# Side-chain changes in a nanobody against an Enterobacterales cytoplasmic protein

The target is a cytoplasmic protein from Enterobacterales: MIVPVEVCRDEHGYWTHPALIRSCCETTPQLMWWLRVQKLECFVMTMRDDATDAFCAARNDGLPDASMWELIPPPGEGWFLGSVHKSKNGPACYWFRTITTA

The starting binder is a nanobody (VHH), numbered sequentially along its chain: QVQLVETGGGLVQPGGSLRLSCTASGFTSSNDVMNWVRQAPGKGLEWLSGIEDSDGTTSYADSVKGRFTISRDNAKNTLYLQMNSLQPDDTAVYFCARMRIVRRGGYYLLLEYWGQGTQVTVSS

Structure prediction before any mutation:
Amino acid sequence: MIVPVEVCRDEHGYWTHPALIRSCCETTPQLMWWLRVQKLECFVMTMRDDATDAFCAARNDGLPDASMWELIPPPGEGWFLGSVHKSKNGPACYWFRTITTA
Amino acid sequence: QVQLVETGGGLVQPGGSLRLSCTASGFTSSNDVMNWVRQAPGKGLEWLSGIEDSDGTTSYADSVKGRFTISRDNAKNTLYLQMNSLQPDDTAVYFCARMRIVRRGGYYLLLEYWGQGTQVTVSS
Repeated sequence: MIVPVEVCRDEHGYWTHPALIRSCCETTPQLMWWLRVQKLECFVMTMRDDATDAFCAARNDGLPDASMWELIPPPGEGWFLGSVHKSKNGPACYWFRTITTA
Repeated sequence: QVQLVETGGGLVQPGGSLRLSCTASGFTSSNDVMNWVRQAPGKGLEWLSGIEDSDGTTSYADSVKGRFTISRDNAKNTLYLQMNSLQPDDTAVYFCARMRIVRRGGYYLLLEYWGQGTQVTVSS
């Protein structure tokens, strides 16, 4: 069972939930199967989309990292941070929420 | 409408090979992940392999690494699983599954589409 833990972003604003680290997922198919097994839904957000002004300002100073990205969970109860990580299109993050089955 | 159809199952002797096919229809996105999953008698689902439509990145469960190979033919909308060195414990129903991340109202959701399965039996 995956639970929220204290988030401790590094100097560049990156962080990964310990359970996701232990999963050793290296590919998207592995991640999608892991999410299914853990009964997690996933909300994916990019800094470019979520904090466009901060993202654009950071790019003007060189390569952006996630340090200036203020993370706000999606609407609704039960969201917790899964990761803040580098991606091809700049910083991105995962929000996880446990799927409650009827 | 979205459909996935598996073919190529059958009876094979231990050490033998089979190639499974999965023909997809009704899909318009190239951002999905195509997967092979099996269910042995009386057991739960076991993920075997996946391939990303976008760049062809493949991945495998440790239990099948080196014996099974996933591939695709995008022109035919067909996913393949080449299974070599089959053993009796590979006996299962094999499913093709497509997983898609979609954006709905600012959310990314994981959608799953499954085929009907094809029986593979490895017996001497």

All structures and binding effects here are computed predictions, and experiments might show something different.

## Y108I

Y108I, in the binder's CDR3 loop, gives a predicted gain in affinity. The starting design cannot be placed reliably on the target, whereas Ile108 lies against target Met32, Cys42 and Val44 and forms a main-chain hydrogen bond with Cys42. A compact aliphatic side chain plausibly suits this nonpolar patch between helix and strand. The variant becomes the parent sequence, the basis for further changes.

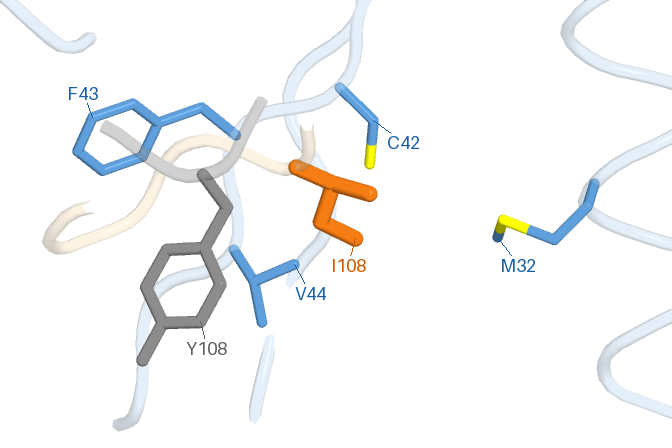
Y108I beside target Met32, Cys42, Phe43 and Val44, with the old side chain gray, the new one orange and target residues blue. Each close-up shows one of several predicted models, with close polar atoms joined by dashes; the text goes by what most predictions agree on, which may be fewer bonds.

## G106L

With G106L in CDR3, predicted affinity decreases. Gly106 shares a backbone hydrogen bond with target Val44, while the leucine variant has no dependable binding mode. Glycine may allow a backbone shape or close approach that leucine hinders, and it is retained.

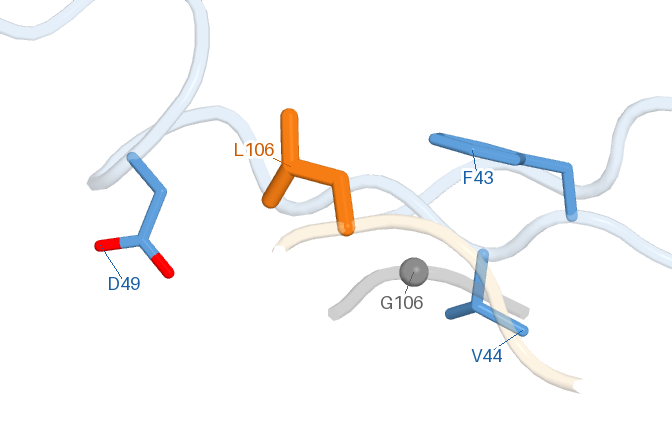
G106L with target Phe43, Val44 and Asp49.

## I101L

The CDR3 change I101L leaves predicted affinity about the same. Either isomer rests against target Met32, which suggests that the branching matters little here. Binder Val33 also picks up a contact with that methionine, to no evident benefit. The parent sequence keeps Ile101.

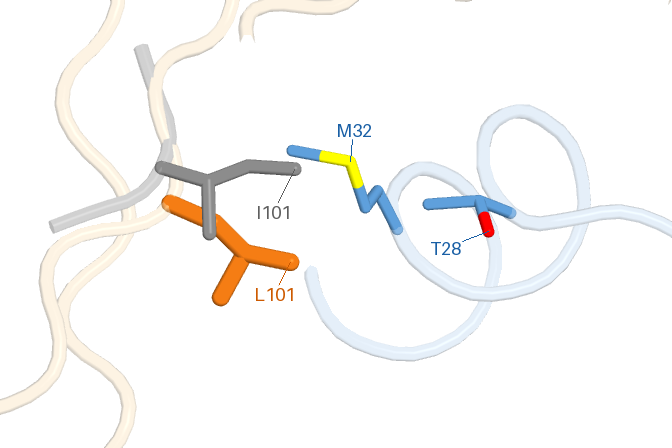
I101L near target Thr28 and Met32.

## E52D

E52D, in CDR2, is expected to help binding. Both acids hydrogen-bond to target Thr28 and touch Pro29 at the start of a helix, but aspartate gives up glutamate's packing against Thr28. The shorter side chain may hold the polar contact at a lower cost in flexibility. Asp52 is carried forward.

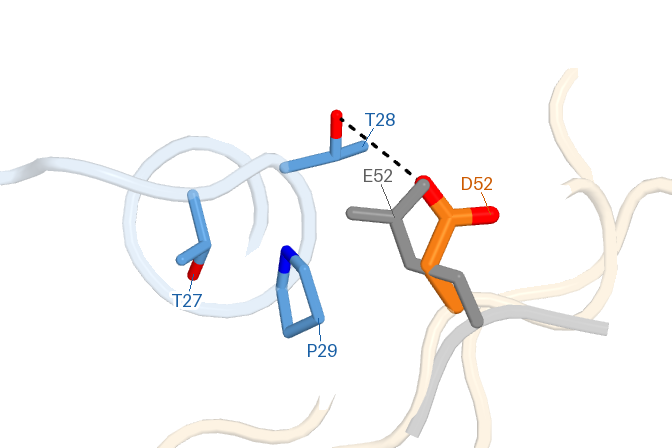
E52D alongside target Thr27, Thr28 and Pro29.

## L110G

A large predicted loss follows L110G in CDR3. Leu110 leans on target Met32, and without its side chain the binder's placement becomes uncertain. In this parent sequence, glycine probably removes a needed hydrophobic support and loosens the loop. Leu110 stays.

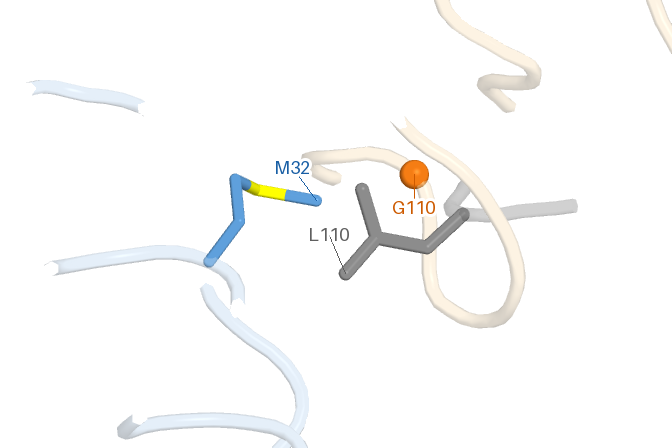
L110G and target Met32.

## M99F

Predicted affinity increases with M99F in CDR3. Met99 contacts Met32, Trp33 and Arg36 on the target helix, while Phe99 keeps the tryptophan and arginine but loses the methionine. A rigid aromatic ring may complement their flat side chains better than a flexible one does. Phe99 enters the parent sequence.

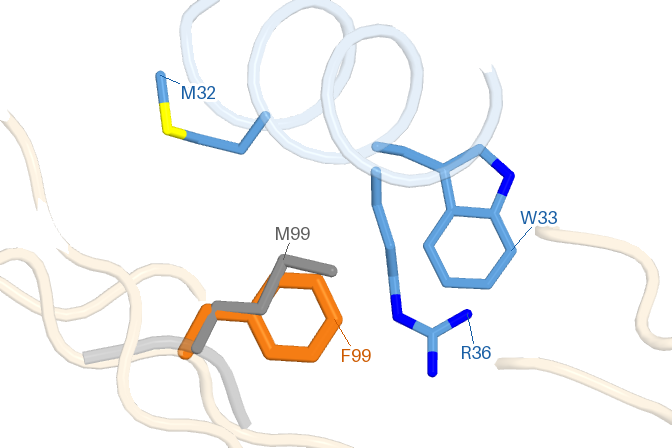
M99F with target Met32, Trp33 and Arg36.

## I108Y

I108Y restores the starting CDR3 tyrosine, and predicted affinity is lower. Both residues make the main-chain hydrogen bond to target Cys42 and lie against Val44, so the contacts do not explain the difference. The result agrees with the earlier comparison at this position, and Ile108 is kept.

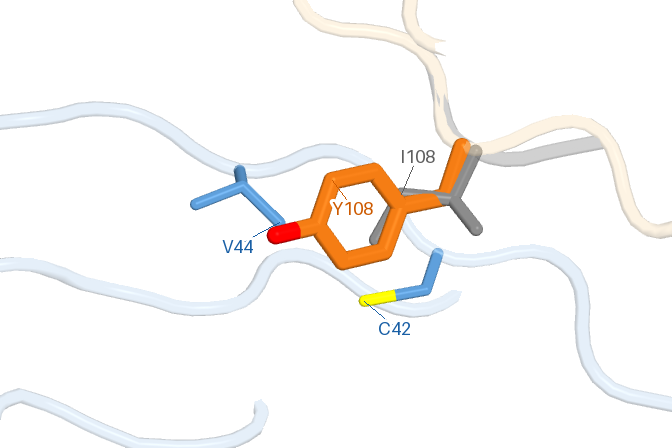
I108Y next to target Cys42 and Val44.

## D52E

The CDR2 reversal D52E is expected to hurt binding. Glutamate keeps the hydrogen bond to target Thr28 and the contact with Pro29, and it adds both packing against Thr28 and a bond to its backbone. Those additions may not repay the cost of ordering a longer side chain. Asp52 remains.

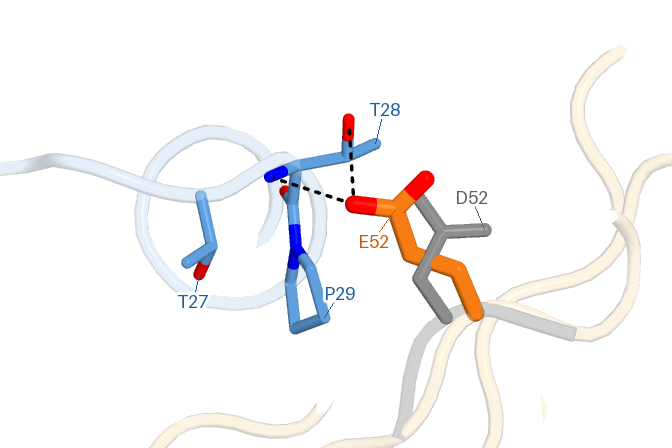
D52E with target Thr27, Thr28 and Pro29.

## D52E/I108Y/L110G

Together, D52E/I108Y/L110G produce a large predicted loss. In the parent sequence, Asp52 meets target Thr28 and Pro29, Ile108 meets target Cys42 and Val44, and Leu110 meets target Met32. The variant cannot be positioned with confidence. Each change is unfavorable when tried alone, though their shares in this result are unknown, and none is adopted here.

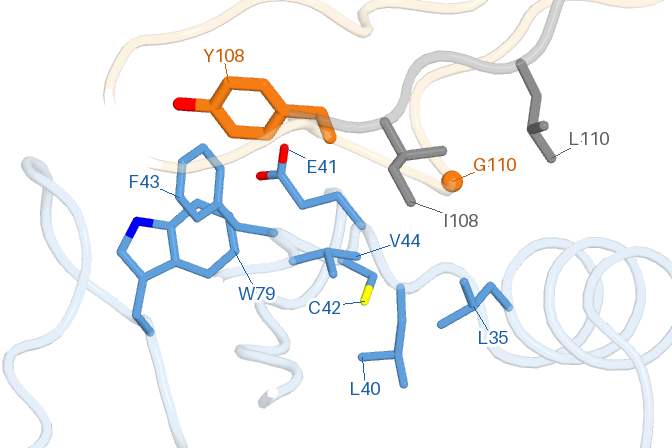
I108Y and L110G amid target residues including Leu35, Cys42, Phe43, Val44 and Trp79.

## F99N/I108Y/L110G

With F99N/I108Y/L110G, all in CDR3, predicted affinity is much higher. The binder settles into a different position. Asn99 contacts target Met32, whereas Phe99 lies against target Trp33 and Arg36. Tyr108 trades isoleucine's contacts with target Cys42 and Val44 for the aromatic Phe43 and Trp79, and Gly110 only grazes target Met32.

Elsewhere, binder Tyr107 gains a backbone hydrogen bond with target Val44, and binder Val33 reaches target Thr28 and Met32. Binder Leu45, Asp52 and Ile101 lose their packing against target Trp33, Pro29 and Met32, respectively.

I108Y and L110G are each unfavorable alone, so the changes appear to cooperate, perhaps because a smaller residue 99 and a flexible Gly110 let the loop realign along the target strand. No single change can take the credit, and all three enter the parent sequence.

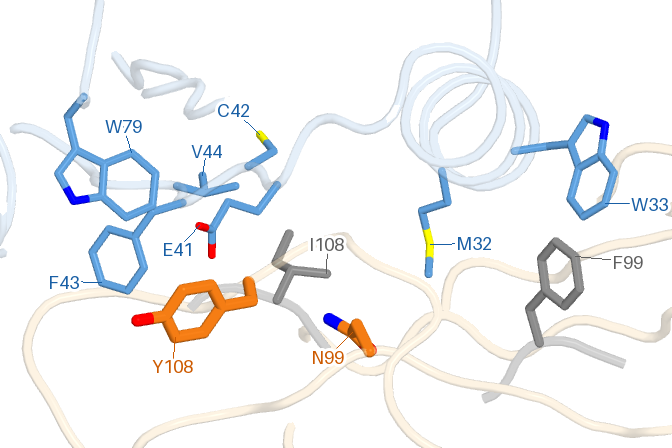
I108Y and F99N with target residues including Met32, Trp33, Phe43 and Trp79.

## T58N/R98M/Y107R

T58N/R98M/Y107R, spanning CDR2 and CDR3, sharply decreases predicted affinity. The faint contacts of binder Thr58 with target Thr27 and of binder Arg98 with target Met32 fade. Arg107 preserves tyrosine's backbone bond and packing with target Val44. Binder Asp52 regains target Pro29, but binder Leu109 loses target Tyr94. Poorer seating of CDR3 could contribute, although the cause cannot be assigned to one change. The parent sequence stands.

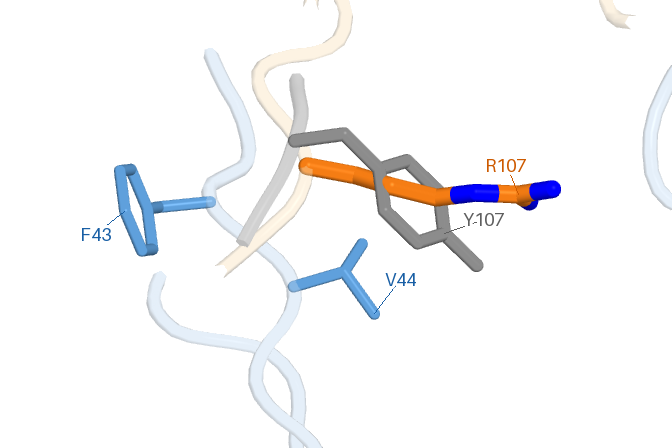
Y107R beside target Phe43 and Val44.

## Y107H

On its own, Y107H in CDR3 brings a large predicted loss. Tyr107 holds target Val44 through packing and a backbone hydrogen bond, whereas histidine finds no lasting partner. The binder moves, and its Leu109 loses target Met32. The smaller, polar ring may be less able to support the pairing of loop and strand, and Tyr107 is retained.

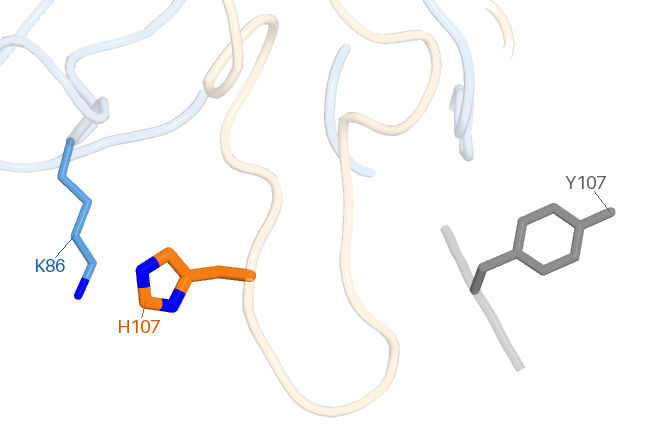
Y107H with target Lys86, the parent binder overlaid on the variant's pose.

## Y108M

Y108M is expected to hurt binding substantially. In the parent sequence, this CDR3 tyrosine sits against target Phe43 and Trp79, and with methionine no reliable complex emerges. Hydrophobic character alone seems insufficient in this arrangement, where a broad ring may better match the aromatic surface. Tyr108 stays.

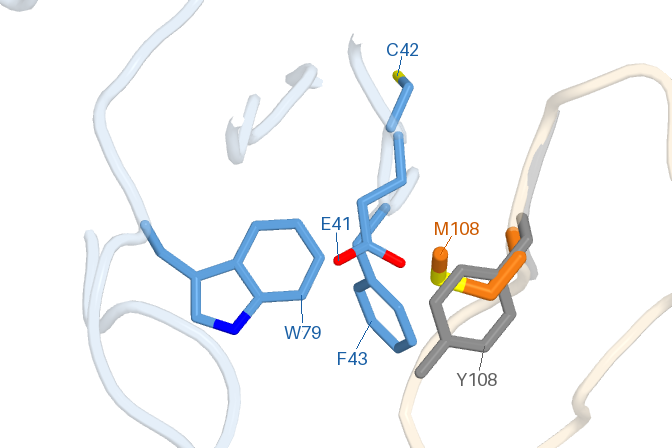
Y108M near target Glu41, Cys42, Phe43 and Trp79.

## L109W

Predicted affinity is far lower for the CDR3 change L109W. Leu109 nestles among target Thr28, Met32, Cys42, Val44 and Tyr94, and its backbone bonds to that of Cys42. Tryptophan leaves the binding mode unresolved, probably because it is too bulky for the space between helix and sheet. Leu109 is kept.

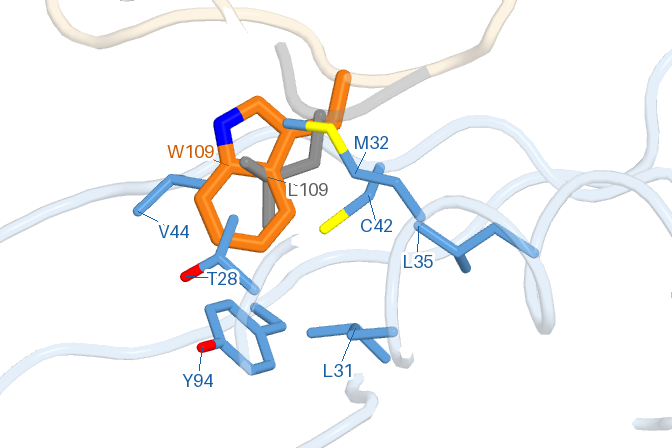
L109W among target residues including Thr28, Met32, Cys42, Val44 and Tyr94.

## V33N/Y108V/G110M

The variant V33N/Y108V/G110M shows a large predicted loss. In the parent sequence, Val33 of CDR1 contacts target Thr28, Pro29 and Met32, Tyr108 contacts target Phe43 and Trp79, and Gly110 brushes target Met32. The variant has no well-defined placement. Added polarity at 33, a missing ring at 108 and extra bulk at 110 could each contribute, and none is carried forward.

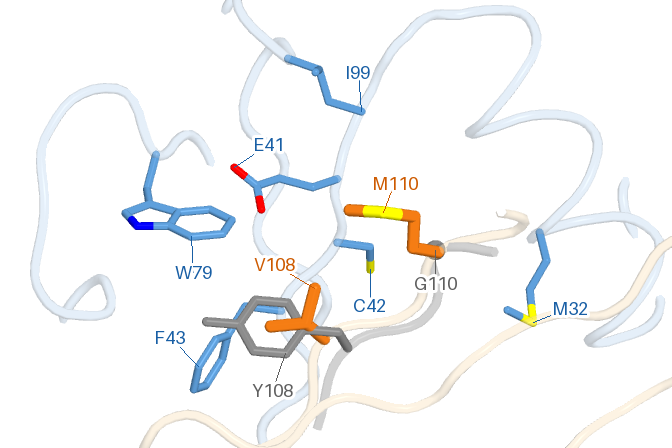
Y108V and G110M with target residues including Met32, Cys42, Phe43 and Trp79.

## S54G/N99F/R100L

For S54G/N99F/R100L, predicted affinity decreases greatly. Ser54 in CDR2 makes a backbone hydrogen bond to target Lys88. In CDR3, Asn99 touches target Met32, while binder Arg100 has no persistent target partner. The variant cannot be placed reliably. Phe99, favorable in the earlier arrangement, may fit the shifted one poorly, but its effect is not separated from the other changes. The parent sequence is unchanged.

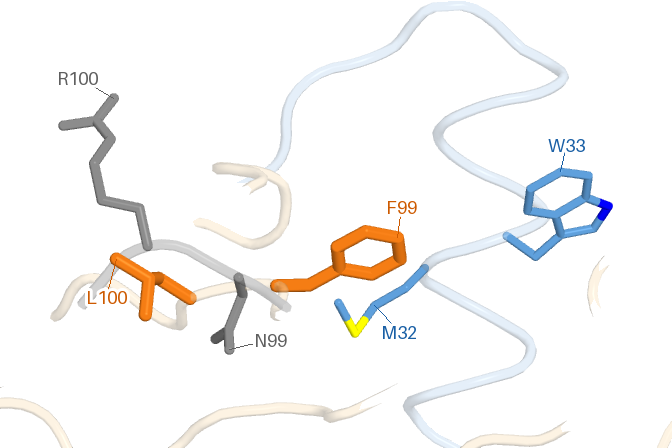
N99F and R100L with target Met32 and Trp33, the variant overlaid on the parent's pose.

## The resulting design

The best design carries E52D/M99N/L110G relative to the start, with position 108 back at tyrosine. Its predicted affinity is much higher, and its interface is modelled with confidence.

Its sequence is: QVQLVETGGGLVQPGGSLRLSCTASGFTSSNDVMNWVRQAPGKGLEWLSGIDDSDGTTSYADSVKGRFTISRDNAKNTLYLQMNSLQPDDTAVYFCARNRIVRRGGYYLGLEYWGQGTQVTVSS

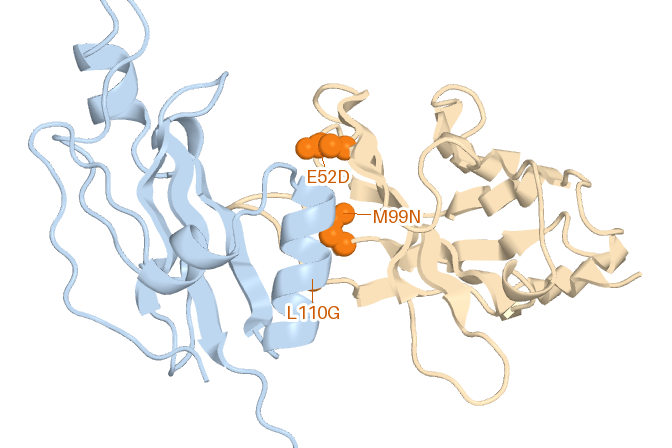
The final complex, with the target pale blue, the binder pale orange and side chains that differ from the start as orange spheres.

## What this target wants from a binder

The predictions favor a CDR3 that pairs with the target strand, with backbone bonds from binder Tyr107 to target Val44 and from binder Leu109 to target Cys42. Position 109 suits a medium aliphatic side chain wedged between helix and sheet. Position 108 suits an aromatic ring against target Phe43 and Trp79, with binder Val102 also touching that phenylalanine. This arrangement comes with small residues, Asn99 and Gly110, in the same loop.

The target helix takes mostly nonpolar cover. Binder Val33 and Leu111 meet its Met32, framework Val37 and Trp47 meet its Trp33, and framework Trp114 meets its Arg36. CDR2 supplies hydrogen bonds from Asp52, Ser59 and Ser54 to target Thr28, Thr27 and Lys88, respectively, with the shorter acid preferred at 52.

In this arrangement, the predictions argue against histidine at binder position 107, methionine at 108 and tryptophan at 109. They also caution against transferring preferences between binding modes: Phe99, Ile108 and Leu110 each win an individual comparison in the earlier one, yet replacing them together gives a large predicted gain.